Designing a minibinder against an archaeal tRNA-splicing endonuclease

The target was an archaeal tRNA-splicing endonuclease, possibly a single domain of it: MELQKNKITESSPKEIEFLRTRGFGSLVSPTLLRLSPCEALYLCKRLGIKISSGKKPLPHAALEKLLSKKDKYLPLRYRCFEHLRAQGRICREHSIPSPYLRVYSRGIGREEERAQTIVRVCDKGWKFSRASLLREIAVAHFMRKELVLAFPEGAGIAFLKISKISFD

The starting design was a 75-residue minibinder: MSDKIRFEAIPPINGKGRVVFEIEFPNDSDEDVDDALNEGIKQLLQNALKARRRSRRDDDDDDDEKLEVYIKAAS

The two are predicted to dock like this:
């Protein structure tokens, strides 16, 4: 994998096959695979896959620091990504820095590639209003997705599924 | 008819058990409702952590253990 202007790509046919089979990355062309920031960090940290910038190898800590310069959400988003991905869930990220992950159903053999869940990763200073939560719930429901809040707590992550109930 | 926001804590993604917190909002919220909302979320997270510590993670028992906590917001 190579880092170039905050874009992470793989062009080796053998490595593209390995990564695509495991549900990593998106093809930009038949010969070029692009990886999201959390995907690259996971592959580097958990799978020991090499990443370079101009022929200089980057350990995962250096890669995270570099990617975090323009993405304040990345450290906590990665903790959540790592947790979910290690449990066999494919996670996708937005193209811009955000606290969100789009999380797929377990199992790689599913034909449908739609994410079923939006996970919002909440930082330590989290605070909500009724209006902000109802708005996020409404957006998720419009997209036919579940909404989950993720709270990094100590060494783990707590998950709260949230929904609106209109009838009592 | 007031809307409710339901929170469901699930100890680890692949774990079992559910802790439920619901808060009822009259028509529009005010600052007191937002404070109750945030305090309820904090309580639910702490209860989820306690349930995680007490869990024996029993793979022979596939039944979901559900911890339901209902808090009615004053309004």
């Amino acid at each position: 994998m190579e880092l170039q202007k905050n874009k992470i790509t793989e062009s080796s046919p053998k490595e593209i096959e390995f990564l695509r089979t495991r549900g990593f990355g998106s093809l930009v062309s038949p010969t070029l695979l692009r990886l999201s920031p959390c995907e690259a960090l996971y592959l580097c940290k958990r799978l020991g896959i090499k990443i370079s910038s101009g022929k200089k190898p980057l350990p995962h800590a250096a890669l995270e620091k570099l990617l975090s310069k323009k993405d304040k959400y990345l450290p906590l988003r990665y903790r959540c990504f790592e947790h979910l991905r290690a449990q066999g869930r494919i996670c996708r990220e937005h193209s811009i820095p955000s606290p969100y992950l789009r999380v797929y159903s377990r199992g790689i053999g599913r034909e449908e590639e739609r994410a079923q869940t939006i996970v919002r990763v909440c930082d330590k200073g989290w605070k909500f209003s009724r209006a902000s939560l109802l708005r996020e719930i409404a957006v998720a429901h419009f997209m036919r997705k579940e909404l989950v809040l993720a709270f990094p707590e100590g060494a783990g992550i707590a998950f709260l599924k949230i929904s609106k109930i209109s009838f009592d | 008819m007031s809307d409710k926001i339901r929170f469901e804590a699930i100890p680890p993604i692949n774990g079992k058990g559910r802790v439920v917190f619901e808060i009822e909002f009259p028509n529009d919220s005010d600052e007191d409702v937002d404070d109750a909302l945030n305090e309820g979320i904090k309580q639910l997270l702490q209860n989820a952590l306690k349930a995680r510590r007490r869990s024996r993670r029993d793979d022979d028992d596939d039944d979901d253990e559900k911890l339901e906590v209902y808090i009615k917001a004053a309004s």

The structures and binding effects described here may be plausible, but all were computed and none measured.

The site combined a strand edge with a hydrophobic patch. The binder's first strand and the following loop paired through backbone hydrogen bonds with target Phe159, Lys161, Ser163 and Ile165, while binder Ile5 and Phe7 reached toward target Leu133, Leu134, Ile137 and Ile162. The binder's first helix lay across target Trp126 to Arg130 and extended to Phe151 and Leu160. Each candidate carried one substitution in the binder and was compared with the current lead, initially the starting design.

1. K42N left predicted affinity about the same. Binder Lys42, in the first helix, had rested against target Trp126, and asparagine kept that contact, while binder Ile5 picked up target Leu133. Neither the length nor the charge of lysine seemed essential, and the lead was unchanged.

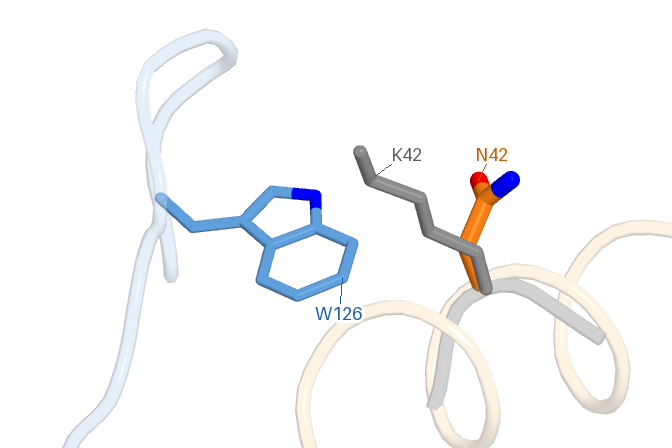
K42N beside target Trp126, with the old side chain in gray, the new one in orange and target residues in blue. Each close-up shows one of several predicted models, with close polar atoms joined by dashes; some don't hold up in repeat predictions, and the text doesn't count them.

2. With N14D, the calculation showed no clear preference. This binder loop position made no lasting contact with the target as either asparagine or aspartate, so the added charge presumably had no partner to attract or repel. The substitution was not kept.

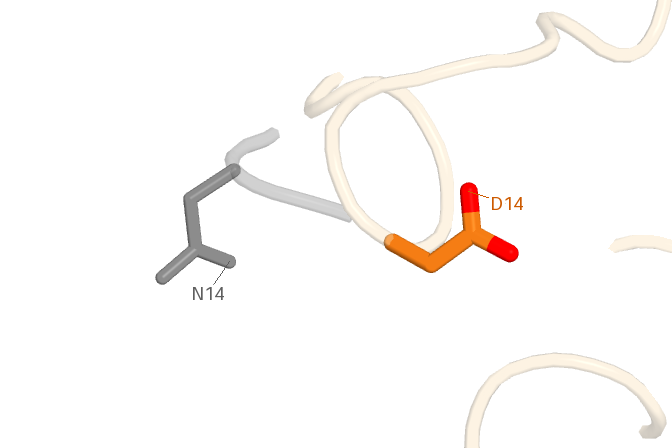
N14D, with the old binder laid onto the new pose and no target residue near enough to draw.

3. E8Y made little difference to predicted binding. Binder Glu8, in the first strand, had formed a backbone hydrogen bond with target Lys161; in a shifted pose, tyrosine lay against target Ile165 instead. Binder Ile10 lost its backbone bond to target Phe159 and binder Met1 left target Phe167, while binder Val69 reached target Leu160. New packing may have offset the lost strand pairing, but the lead stayed as it was.

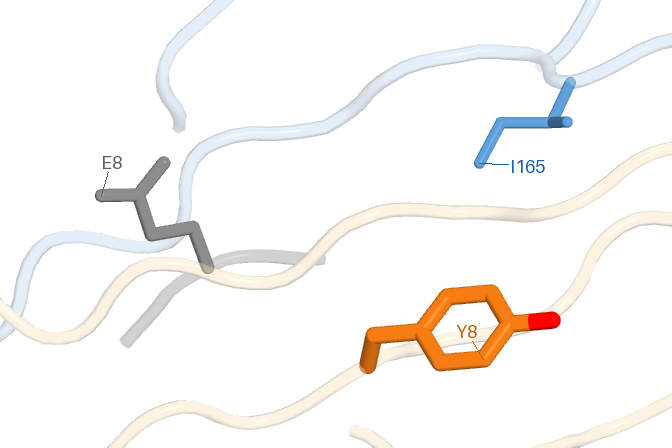
E8Y and target Ile165, with the old binder laid onto the new pose.

4. E8P was predicted to impair binding, and no reliable pose emerged. Proline lacks the amide hydrogen that a backbone donates in strand pairing. Since tyrosine had given up the bond to target Lys161 at no net cost, the likelier problem was that proline's ring also distorted the strand. Glu8 stayed.

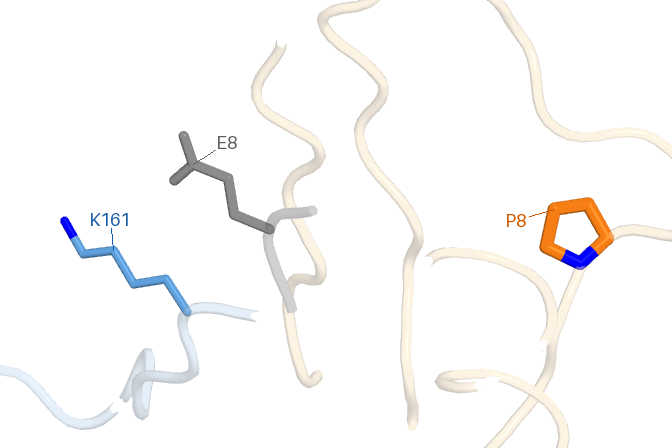
E8P and target Lys161, with the variant laid onto the earlier design's pose.

5. For K4V, predicted affinity was essentially unchanged. Like lysine, valine at this binder strand position made a backbone bond to target Ile165 and packed against it, and it also reached target Phe167. Binder Met1 lost Phe167, however, and binder Ile5 lost target Ile137. The exchange looked even and was not carried forward.

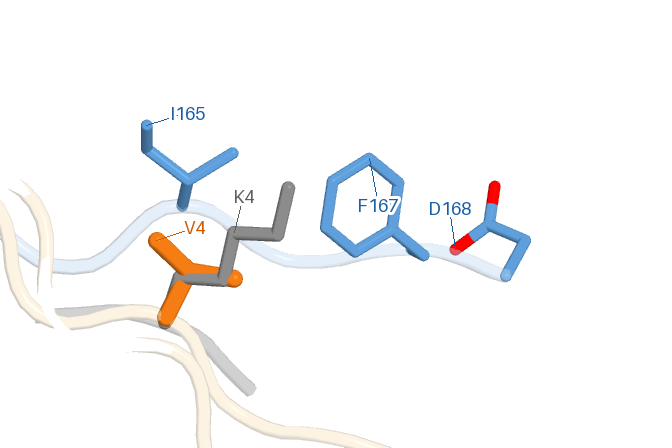
K4V with target Ile165, Phe167 and Asp168.

6. N27E neither improved nor impaired predicted binding appreciably. Binder Asn27, in a loop, had only grazed target Arg130. Glutamate could in principle pair with an arginine, but it made no steady contact, and the lead kept its asparagine.

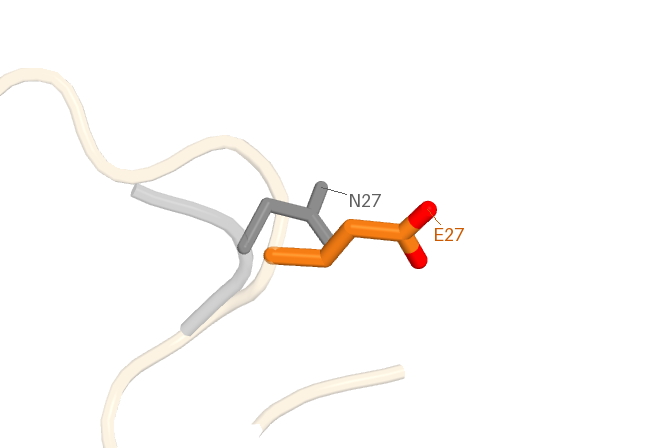
N27E, with no target residue close enough to show.

7. I5H was disfavored by the calculation. Binder Ile5 had pointed from the first strand onto target Leu134 and Ile137, whereas the histidine candidate could not be placed with confidence. A polar ring probably suited this aliphatic surface poorly, and isoleucine was retained.

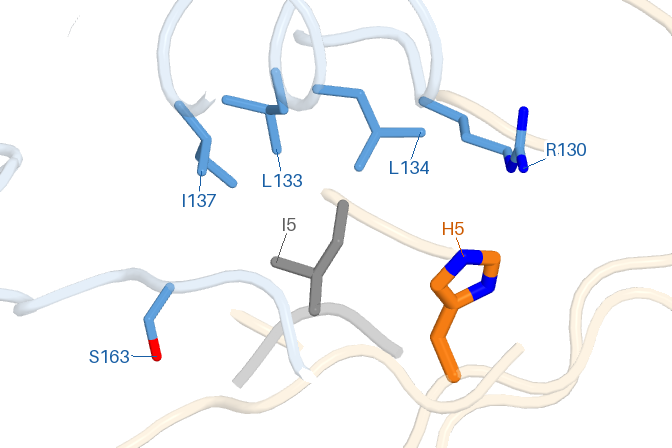
I5H laid onto the earlier design's pose, with target Arg130, Leu133, Leu134, Ile137 and Ser163.

8. K4T left the modelled interface about as good as before. Threonine preserved the backbone bond to target Ile165 but not the packing against it, and binder Met1 again lost target Phe167. Lysine, valine and threonine had now fared alike, suggesting that this position worked mainly through its backbone. Lys4 remained.

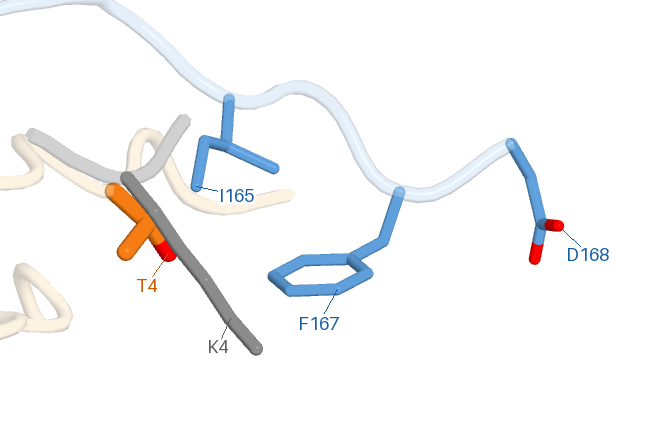
K4T with target Ile165, Phe167 and Asp168.

9. With N38S, predicted affinity was lower. Binder Asn38, in the first helix, had packed against target Lys127 and Phe128 and hydrogen-bonded to the Phe128 backbone. The serine candidate had no dependable pose, perhaps because its shorter side chain could not span that gap. It was set aside.

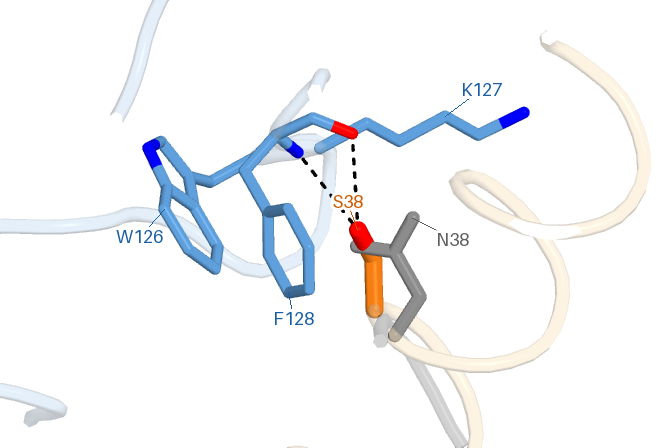
N38S with target Trp126, Lys127 and Phe128.

10. P26Y had no clear effect on predicted binding. Binder Pro26 had just brushed target Arg130 from its loop, and tyrosine found no stable contact at all. The larger ring apparently added nothing, so the starting design remained the lead.

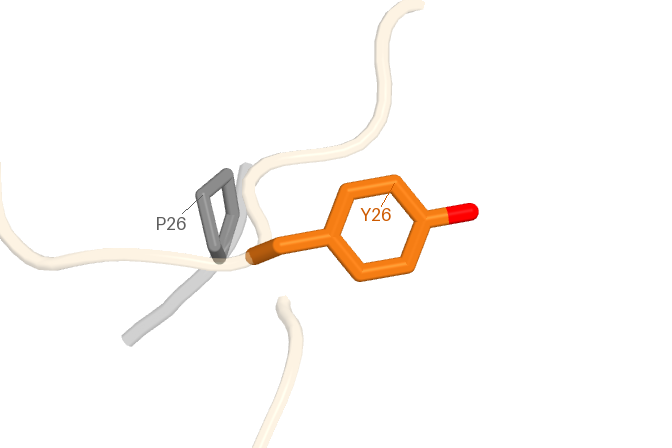
P26Y, with no target residue within drawing distance.

11. D34E was predicted to improve binding greatly. Binder Asp34, in the first helix, had packed against target Ser129 and hydrogen-bonded to the backbone of target Arg130. Glutamate did the same, although the pose shifted and binder Met1 lost target Phe167. The contacts alone did not explain the gain; one possibility was that the extra methylene let the helix settle better while keeping the bond. This candidate became the current lead.

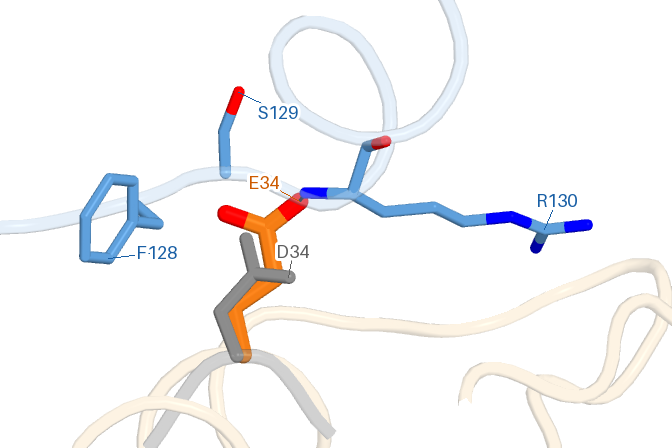
D34E with target Phe128, Ser129 and Arg130.

12. With L37I, made on the new lead, the modelled interface deteriorated sharply. Binder Leu37 had sat against target Phe128 and Leu133, and its isomer gave no trustworthy pose. Isoleucine is similarly hydrophobic but branches nearer the backbone, which may have spoiled the fit or strained the helix. Leucine stayed.

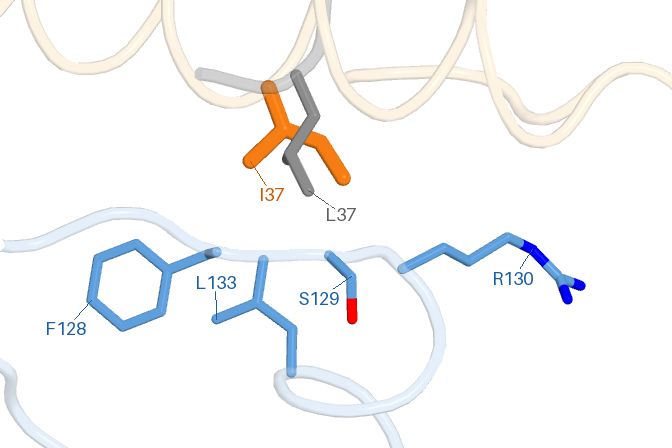
L37I with target Phe128, Ser129, Arg130 and Leu133.

13. N38H was strongly disfavored by the calculation and discarded. In the current lead, binder Asn38 touched target Trp126, Lys127 and Phe128 and still bonded to the Phe128 backbone. Histidine, like serine, yielded no reliable pose. With both a smaller and a larger polar residue faring worse, this spot seemed to depend on asparagine's particular reach and bonding geometry.

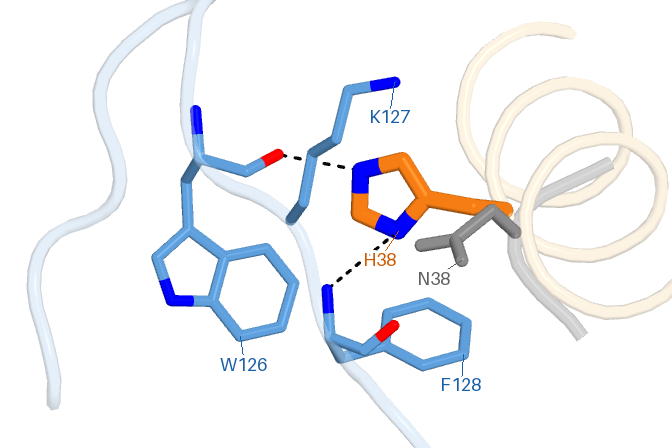
N38H with target Trp126, Lys127 and Phe128.

14. For S2D, predicted affinity was much lower. Binder Ser2, at the N-terminal end, had no steady target contact, and the aspartate candidate had no convincing pose, so the contacts offered no explanation. Repulsion from nearby target Asp168 was conceivable but unproven. Serine was kept.

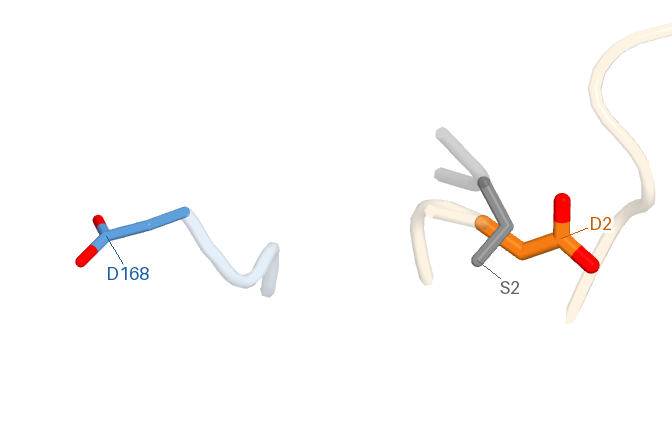
S2D and target Asp168.

15. S75F was favored by the calculation. Neither serine nor phenylalanine at the binder's last position made a lasting contact with the target, so any benefit was presumably indirect and could not be traced to the interface. This candidate, carrying D34E+S75F, became the current lead.

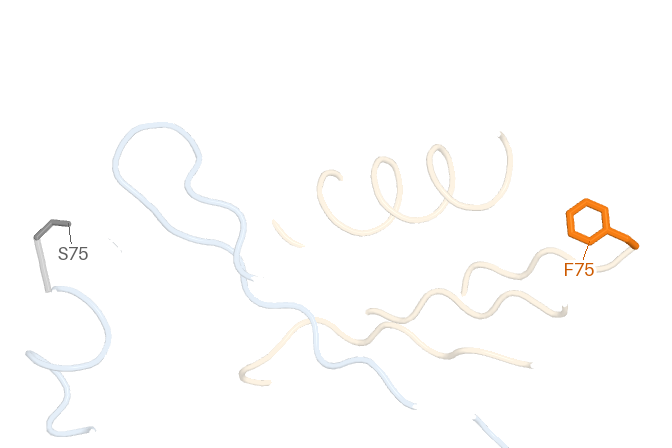
S75F, with the old binder laid onto the new pose and no target residue near enough to draw.

16. D28P was predicted to impair binding severely. Binder Asp28 had only skimmed target Arg130 from its loop. Proline packed against that arginine, and binder Lys4 gained target Phe167, but binder Pro26 and Glu34 both lost their hydrogen bonds to Arg130, and binder Asp3 left target Leu134. The rigid ring probably reshaped the loop, trading polar anchors for less useful packing. The lead was unchanged.

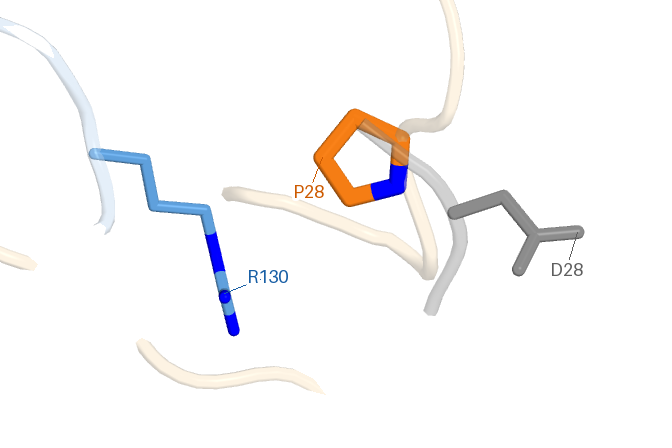
D28P and target Arg130.

The best design overall was D34E+S75F, with a confidently modelled interface and much higher predicted affinity than the start: MSDKIRFEAIPPINGKGRVVFEIEFPNDSDEDVEDALNEGIKQLLQNALKARRRSRRDDDDDDDEKLEVYIKAAF

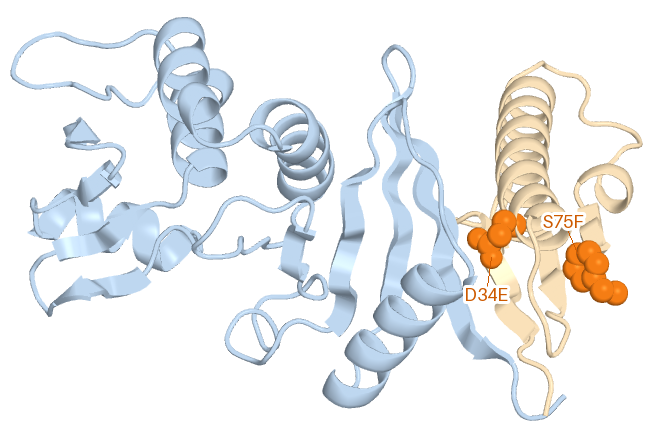
The final complex, with the target in pale blue, the binder in pale orange and the side chains changed by D34E+S75F as orange spheres.

For this target, the predictions favored a binder strand paired along target Phe159 to Ile165, with an aliphatic residue at binder position 5 facing target Leu133, Leu134 and Ile137. Binder Phe7, Ile10, Ile41, Leu44 and Leu45 supplied further hydrophobic packing, though none was varied. On the helix, the calculation preferred leucine at 37 against target Phe128 and Leu133, asparagine at 38 bonding to the Phe128 backbone, and glutamate over aspartate at 34 bonding to the Arg130 backbone. In the final model, target Arg130 also formed a salt bridge with binder Asp3 and hydrogen bonds with binder Pro26 and Ser29.

Binder positions 4, 14, 26, 27 and 42 tolerated the substitutions tried on the starting design, and phenylalanine was favored at 75 for no evident reason. The predictions argued against proline at 8 or 28, histidine at 5, aspartate at 2, and even modest changes of shape at 37 and 38.